# Minibinder changes at the MgrA interface

Target, the bacterial HTH-type transcriptional regulator MgrA: MQTQNICHDVLVELRKIMRAIDLHSKKLMQSFGLTGPQMIILKEIIKAERMPISLLAKNASLSHATVTSILDRLAKKEYVVRVRDVEDKRKIYVQASEQAKELISRAPALLQENFIEEFIKLEDWEQSLLLSSLQRIASMMNAKKIDASPILINHDIE

Starting binder: DDDFDSGFLANFSRIERYRLLFLVSYLAVFGGSHDPEAERIFESLERRVKNSDDPEAQAFYDQYF

Predicted structure:
């Protein structure tokens, strides 16, 4: 009875978090036509006049495949262009368009930036409590899901 | 997938599960640390929703990726 009420409260809080990321993603799309990942990558590209794709992947801590997927979406929106190196045509650089630079200059803080800013203000024990709670919830999700479907861990090895 | 009749995940719709997977992987991947497992989850989720015939999954792809 009391345990059932606490379970409901946990589910309510998780749905609030999921809704917050959904609303933030919708606002980014409506106001800027960009997703969170796209905005992060575009911000990184703008730090330089021309950005080698390998350096972009390194700076973002992403695989080349993930960066390329995001770059394809940005290129379709004409926010970036790919330029081959004159002397080594295997080297590809990316440049942001002037339109994209203007757009990013007025973009709001990203969801994760706001979260990190607030999180670092917490006491060490508060940070540990939040991390432990999230790890436990993720474990419960993973244990039940893994037995029936490897979507979280095993399917990616195909 | 087919699913968890009585488990914790049974409380969430397919789209809500996608949001949870995105949240976990996105924050880890783009939070400044290199985490290959989180990146693998991020890429797997992207491929799944990008290649799905389900209109809800396609909308998720367009909104989040």
């Amino acid at each position: 009875m009391q345990t059932q009420n606490i379970c409901h409260d946990v589910l309510v809080e998780l749905r609030k978090i999921m809704r917050a990321i959904d609303l933030h993603s919708k606002k980014l799309m409506q106001s800027f036509g960009l997703t969170g990942p796209q905005m992060i990558i575009l911000k990184e590209i703008i730090k330089a006049e021309r950005m080698p794709i390998s350096l972009l992947a390194k700076n973002a801590s992403l695989s080349h495949a993930t960066v390329t997927s995001i770059l394809d979406r940005l290129a379709k929106k004409e926010y970036v262009v790919r330029v081959r190196d004159v002397e080594d045509k295997r080297k590809i650089y990316v440049q942001a368009s002037e339109q994209a630079k203007e757009l990013i200059s007025r973009a709001p803080a990203l969801l994760q930036e706001n979260f990190i800013e607030e999180f670092i203000k917490l006491e060490d024990w508060e940070q540990s409590l939040l991390l432990s709670s999230l790890q436990r919830i993720a474990s419960m999700m993973n244990a039940k899901k893994i037995d029936a479907s490897p979507i979280l861990i095993n399917h990616d090895i195909e | 997938d087919d699913d968890f009749d009585s488990g914790f995940l049974a409380n969430f719709s397919r789209i809500e599960r996608y949001r949870l997977l995105f949240l976990v992987s996105y924050l880890a991947v783009f939070g400044g640390s290199h985490d290959p497992e989180a990146e693998r989850i991020f890429e797997s989720l992207e491929r799944r929703v990008k290649n799905s015939d389900d209109p809800e999954a396609q909308a998720f792809y367009d909104q989040y990726f």

All structures and outcomes here were computed by a prediction model, and nothing was measured in the laboratory.

## Helical contacts and the flanking loops

The mutant carrying R19S, Y26K and Y61F scored far below the starting design. Binder Arg19 had formed a salt bridge with target Asp22, while binder Tyr26 had lain against target Gly36, Pro37, Ile40 and Gln112, and binder Tyr61 against target Arg73. No reliable complex was predicted. Losing the bridge or placing a charge on a largely nonpolar patch may have contributed.

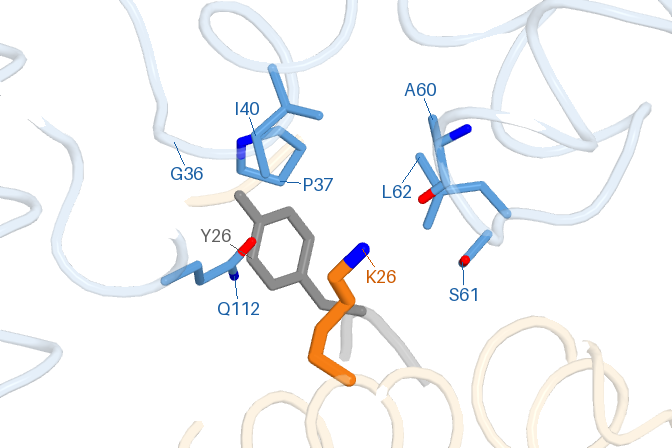
Y26K near target Gly36, Pro37, Ile40 and Gln112, with the old side chain gray, the new one orange and target residues blue. Here and below, any dashes link polar atoms that lie close in one sampled model; a bond that most other predictions lack is treated as absent in the text.

E16P, L21Y and F65Y together scored far below the start, with no dependable binding mode. Binder Glu16 had paired with target Arg15, and proline would both remove that charge and possibly distort the first helix. Binder Leu21 had lacked a stable contact, and Phe65 had bonded to target Gln38 through its backbone.

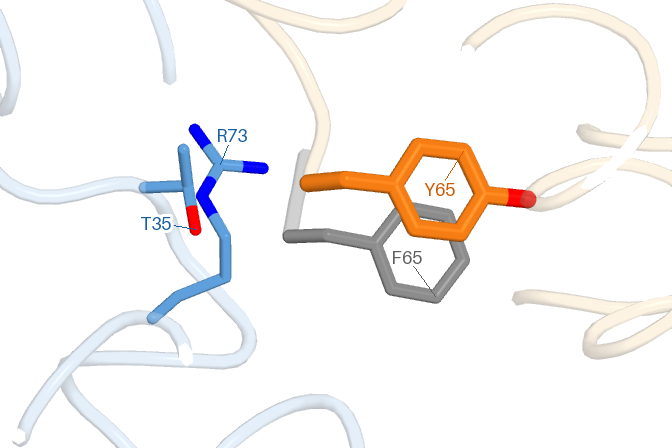
F65Y near target Thr35 and Arg73.

With L9K and E43K, the mutant scored level with the start and was not kept. Binder position 9 lost its packing on target Met141 and Lys145. Binder Lys43 still touched target Thr66 but lacked glutamate's hydrogen bonds to it and Ser63. The binder shifted, and new contacts from its Phe4 to target Cys7 and Met140 may have compensated.

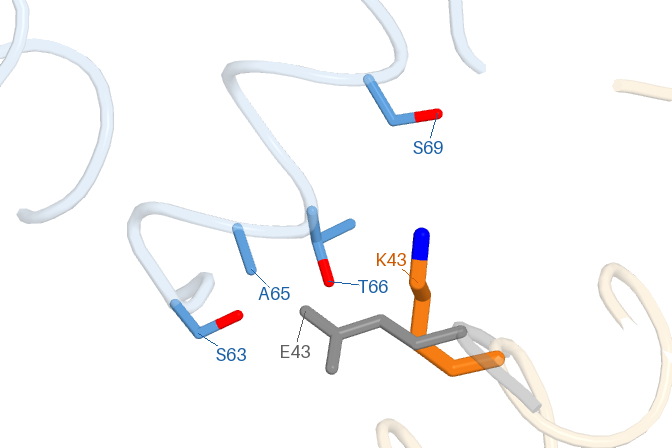
E43K near target Ser63, Thr66 and Ser69.

L20F, L21F and H34Y also scored about even with the start. Binder Phe20 extended its reach to target Leu14, Leu134, Ile137 and Ala138. Binder Phe21 met target Ala138, Met141 and Asn142, and binder Tyr34 settled against target Ser61. The extra packing brought no predicted gain, and the changes were dropped.

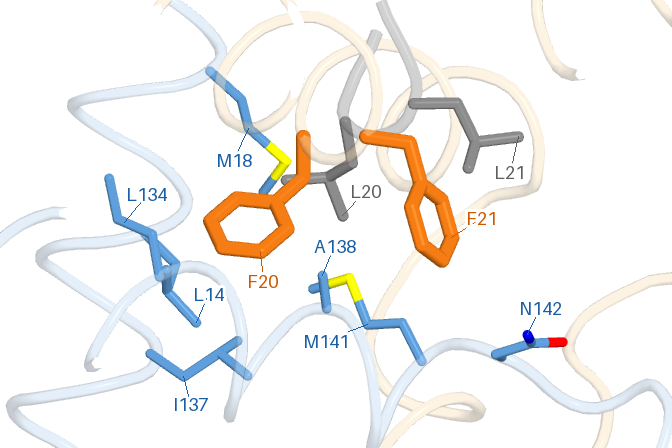
L20F and L21F near target Leu14, Met18, Leu134, Ala138 and Met141.

The pair F4M and E46D scored far below the start and could not be placed reliably. Binder Phe4 had only grazed the target, whereas binder Glu46 had hydrogen-bonded to target Ser69. Aspartate is shorter and less favorable in helices, but these modest contacts did not clearly explain so large a drop.

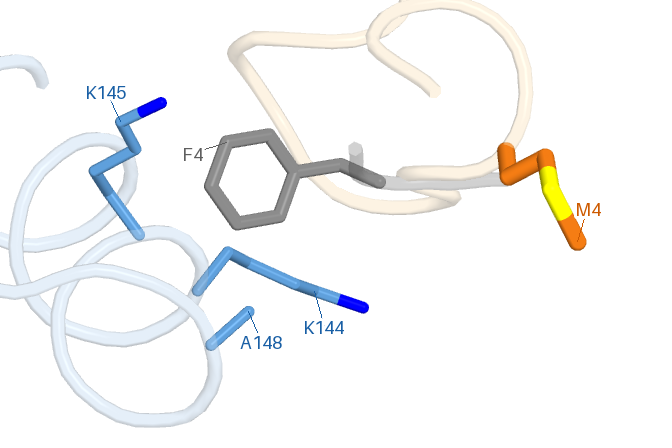
F4M, laid onto the earlier design's pose, near target Lys144, Lys145 and Ala148.

Combining F22L with D62Q gave a mutant that scored below the start, with an uncertain binding mode. The ring of binder Phe22 had covered target Ile21 and Pro37, and binder Asp62 had formed a salt bridge with target Arg73. Either the smaller side chain or the lost charge could have mattered.

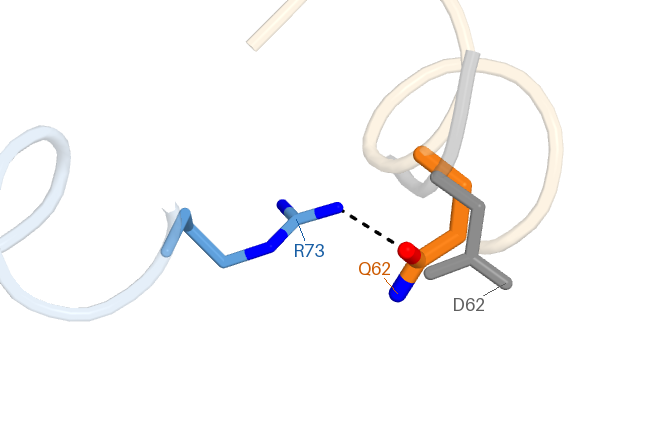
D62Q near target Arg73.

L27V, E37V and F65L scored on a par with the start and were set aside. Binder Val27 no longer reached target Gln112, and binder position 37 still had no steady partner. The backbone hydrogen bond of binder residue 65 moved from target Gln38 to Thr35, an interaction that requires no aromatic ring.

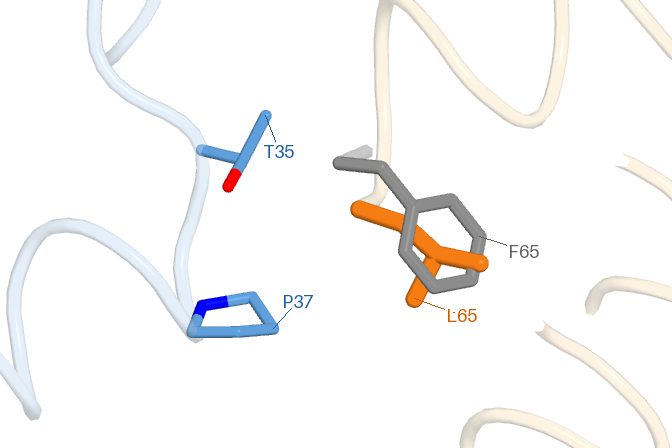
F65L near target Thr35 and Pro37.

A mutant with Y26F, R47Y and F65Y likewise tied with the start, which remained the best design so far. Binder Phe26 kept all of tyrosine's partners, suggesting that the hydroxyl was dispensable. Binder Tyr47 only brushed target Pro150, while the backbone of binder Tyr65 bonded to both target Thr35 and Gln38.

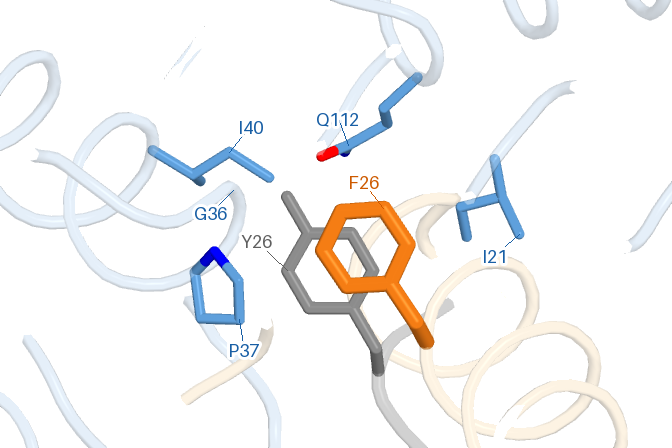
Y26F near target Gly36, Pro37, Ile40 and Gln112.

## The N-terminal loop and the first helix

F12A with V29E scored below the start and gave no trustworthy complex. Binder Phe12 had rested on target Leu11, Leu14, Arg15 and Met18, a surface too broad for alanine to cover. Binder Val29 had packed against target Leu62, a poor partner for a carboxylate. Both changes plausibly cost hydrophobic contact.

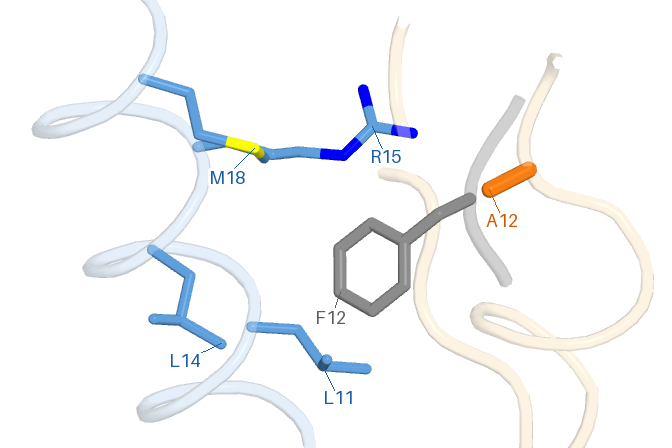
F12A near target Leu11, Leu14, Arg15 and Met18.

F4E, F8W and Y26S scored much the same as the start and were not retained. Binder Glu4 made no lasting contact. Binder Trp8 kept target Leu11 and Met141 but traded Leu14 and Ile137 for Met140, and binder Ser26 only skimmed target Gln112. In this shifted complex, a ring at position 26 was apparently not essential.

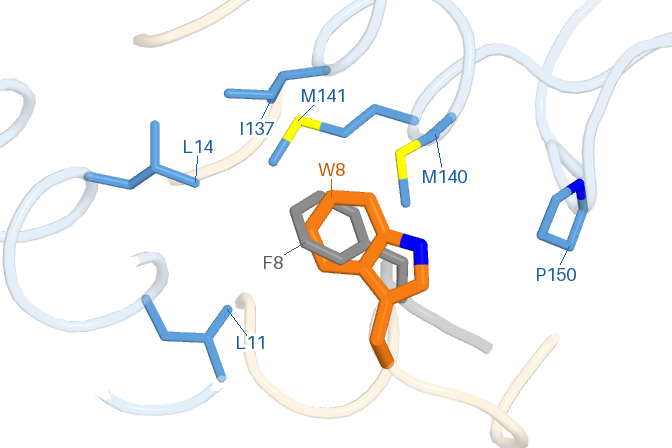
F8W near target Leu11, Leu14, Ile137, Met140 and Met141.

The F12H and Y26R mutant scored below the start. Binder His12 replaced broad packing with a hydrogen bond to target Arg15. Binder Arg26 left the patch around target Pro37 to bond with the backbone of Ala60 and Ser61. The binder moved, and its Leu9 and Asn11 lost contacts, so the new polar bonds seemed a poor exchange for nonpolar packing.

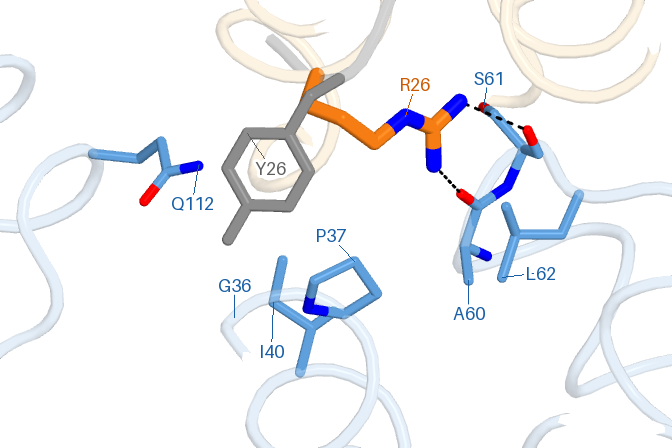
Y26R near target Pro37, Ile40, Ala60 and Ser61.

L23V with F65L scored above the start and became the best design so far. Binder Val23 kept target Ile17 and Ile21 and added Leu134, while binder Leu65 preserved the backbone bond to target Gln38. Binder Tyr64 gained packing on target Ile21 and Asp22, although binder Leu20 lost target Met18. The compact valine may have let the helix seat better, but neither change was tested alone.

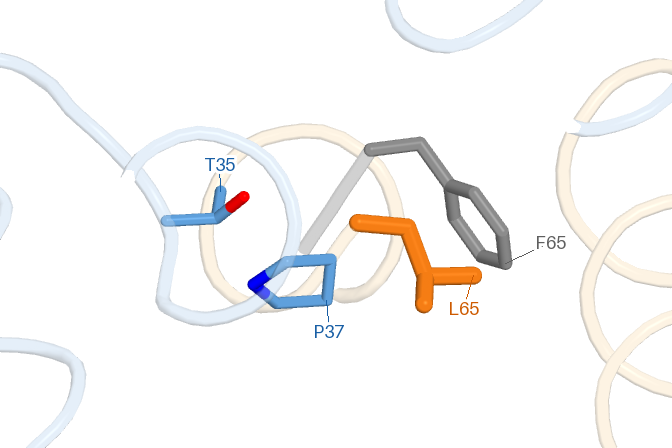
F65L near target Thr35 and Pro37.

V29S, G31K and E43R scored far below the best design so far, leaving the binder's placement unresolved. Serine offered target Leu62 less nonpolar surface, and arginine replaced the binder glutamate that had bonded to target Ser63 and Thr66. Binder Gly31 had sat near target Ile116, Phe119 and Ile120, where lysine might fit poorly. Since E43K had been tolerated, charge reversal alone was an unconvincing explanation.

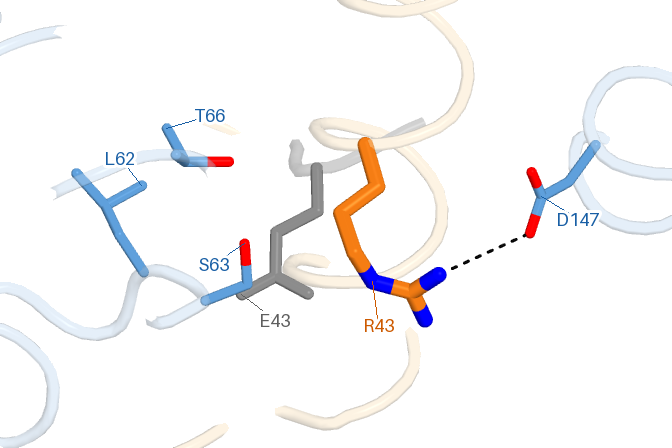
E43R near target Leu62, Ser63 and Thr66.

Together, L9R, F12Y and L20F scored far below the best design so far, with no credible complex. Binder Leu9 and Leu20 had touched target Met141, and binder Phe12 had covered target Leu11, Leu14 and Met18. A positive charge at position 9 and L20F had each been tolerated in other mutants. Suspicion therefore fell on tyrosine's hydroxyl meeting a nonpolar surface, though the combination could have been responsible.

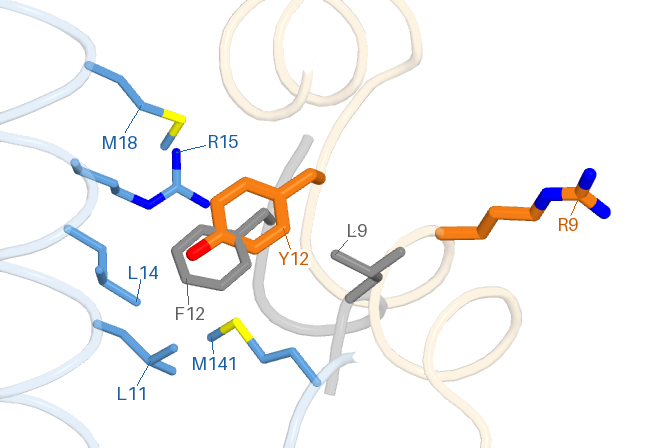
F12Y and L9R near target Leu11, Leu14, Met18 and Met141.

The V24F and L65V mutant also scored far below the best design so far and lacked a reliable binding mode. Binder Val24 had fitted against target Leu134 and Ala138, where a ring might cause crowding. Binder Leu65 had bonded through its backbone, which valine could in principle also do.

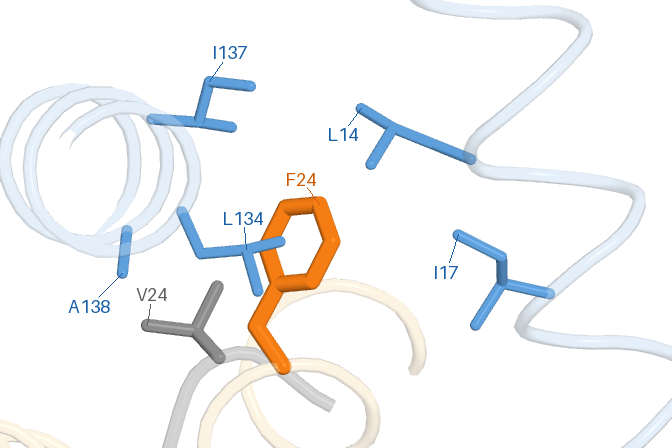
V24F near target Leu134, Ile137 and Ala138.

## The second helix and its neighbors

Y26F, E39H and E46F scored above the best design so far, and all three were carried forward. Binder Phe26 stayed on target Gly36, Pro37 and Ile40, exchanging Ile116 for Gln112. Binder His39 added a hydrogen bond to the backbone of target Ser61. Binder Phe46 gave up a hydrogen bond to target Ser69 and instead packed across Thr66, Ser69 and Ile70. That broader coverage may have helped, although its contribution was not isolated.

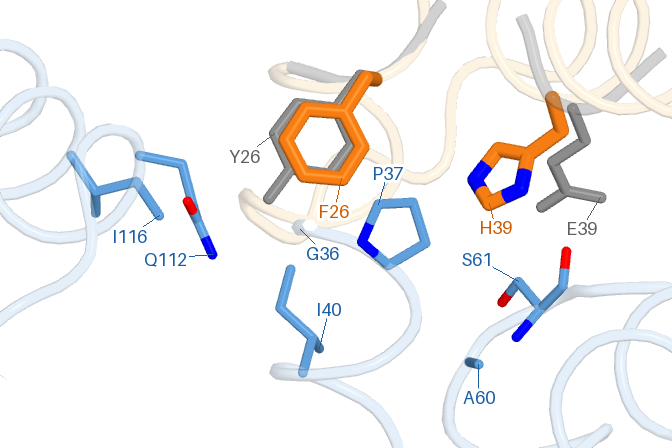
Y26F and E39H near target Gly36, Pro37, Ile40 and Ser61.

Adding L21R, V29I and H39Q produced a mutant that scored above the best design so far and replaced it. Binder Arg21 maintained leucine's contact with target Met141, presumably through its aliphatic stem. The larger binder Ile29 packed on target Leu62, which valine had by then only grazed. Binder Gln39 touched target Ser61 without histidine's hydrogen bond. New bonds from binder His34 to target Ser61 and binder Glu37 to target Asn142 may also have contributed.

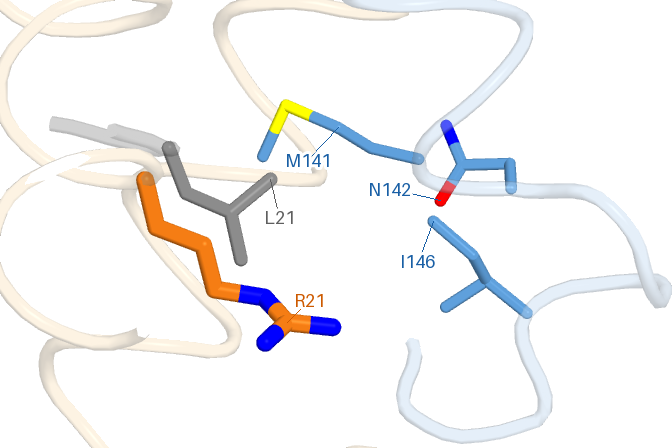
L21R near target Met141, Asn142 and Ile146.

E37A with Y64I scored far below the best design so far and was discarded. Binder Ala37 lost the hydrogen bond to target Asn142. Binder Ile64 only brushed target Thr35 and Pro37, whereas tyrosine had bonded to Asp22 and packed on Asp22 and Ser25. Binder Gln63 also lost target Lys26. These losses probably loosened the interface at separate sites.

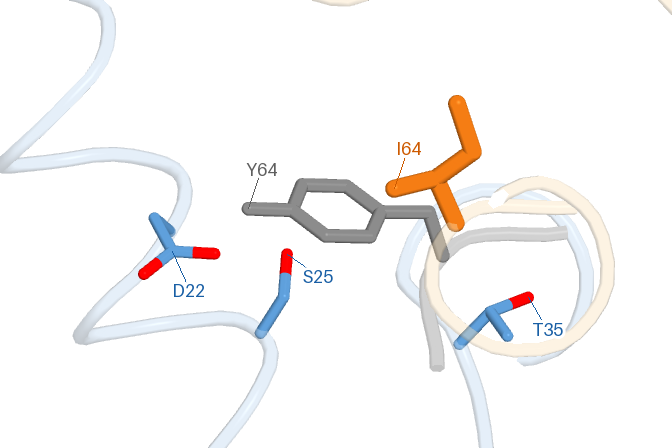
Y64I near target Asp22, Ser25 and Thr35.

## What MgrA wants from a binder

The best design overall carried L21R, L23V, Y26F, V29I, E39Q, E46F and F65L. It scored far above the start and had a confidently predicted interface.

Its sequence: DDDFDSGFLANFSRIERYRLRFVVSFLAIFGGSHDPEAQRIFESLFRRVKNSDDPEAQAFYDQYL

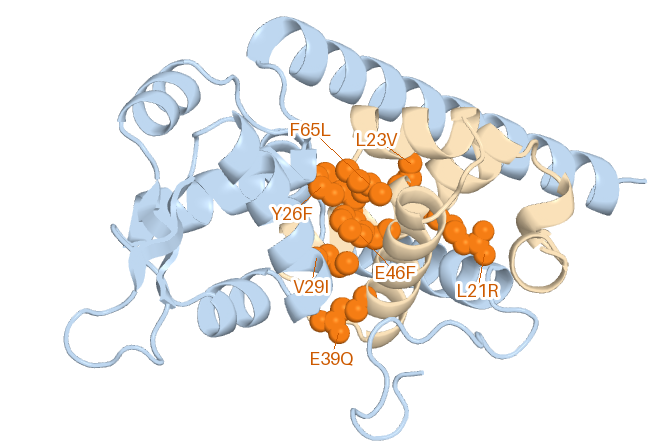
The whole final complex, with the target pale blue, the binder pale orange and side chains that differ from the start as orange spheres.

The predictions favored a hydrophobic center, although grouped changes left individual contributions uncertain. Binder Phe8, Phe12 and Leu20 together covered target Leu11, Leu14, Met18 and Met141. Compact valines suited binder positions 23 and 24, facing target Ile17, Ile21 and Ala138. Binder Phe22, Phe26, Ile29 and Phe30 covered the region around target Pro37, Ile40 and Leu62, and binder Phe46 lay across target Thr66, Ser69 and Ile70.

Around this center, the predictions favored keeping an acid at binder position 16 for target Arg15, and binder Arg19 and Tyr64 for target Asp22. Binder His34, Glu37 and Glu43 supplied hydrogen bonds to target Ser61, Asn142 and Ser63/Thr66, respectively.

Changes to avoid, judging from the mutants that scored lower, included any tested replacement of binder Phe12, proline at 16, a bulky ring at 24, positive charge at 26, polar residues at 29 and loss of Tyr64. Added bulk alone did not guarantee better predicted binding.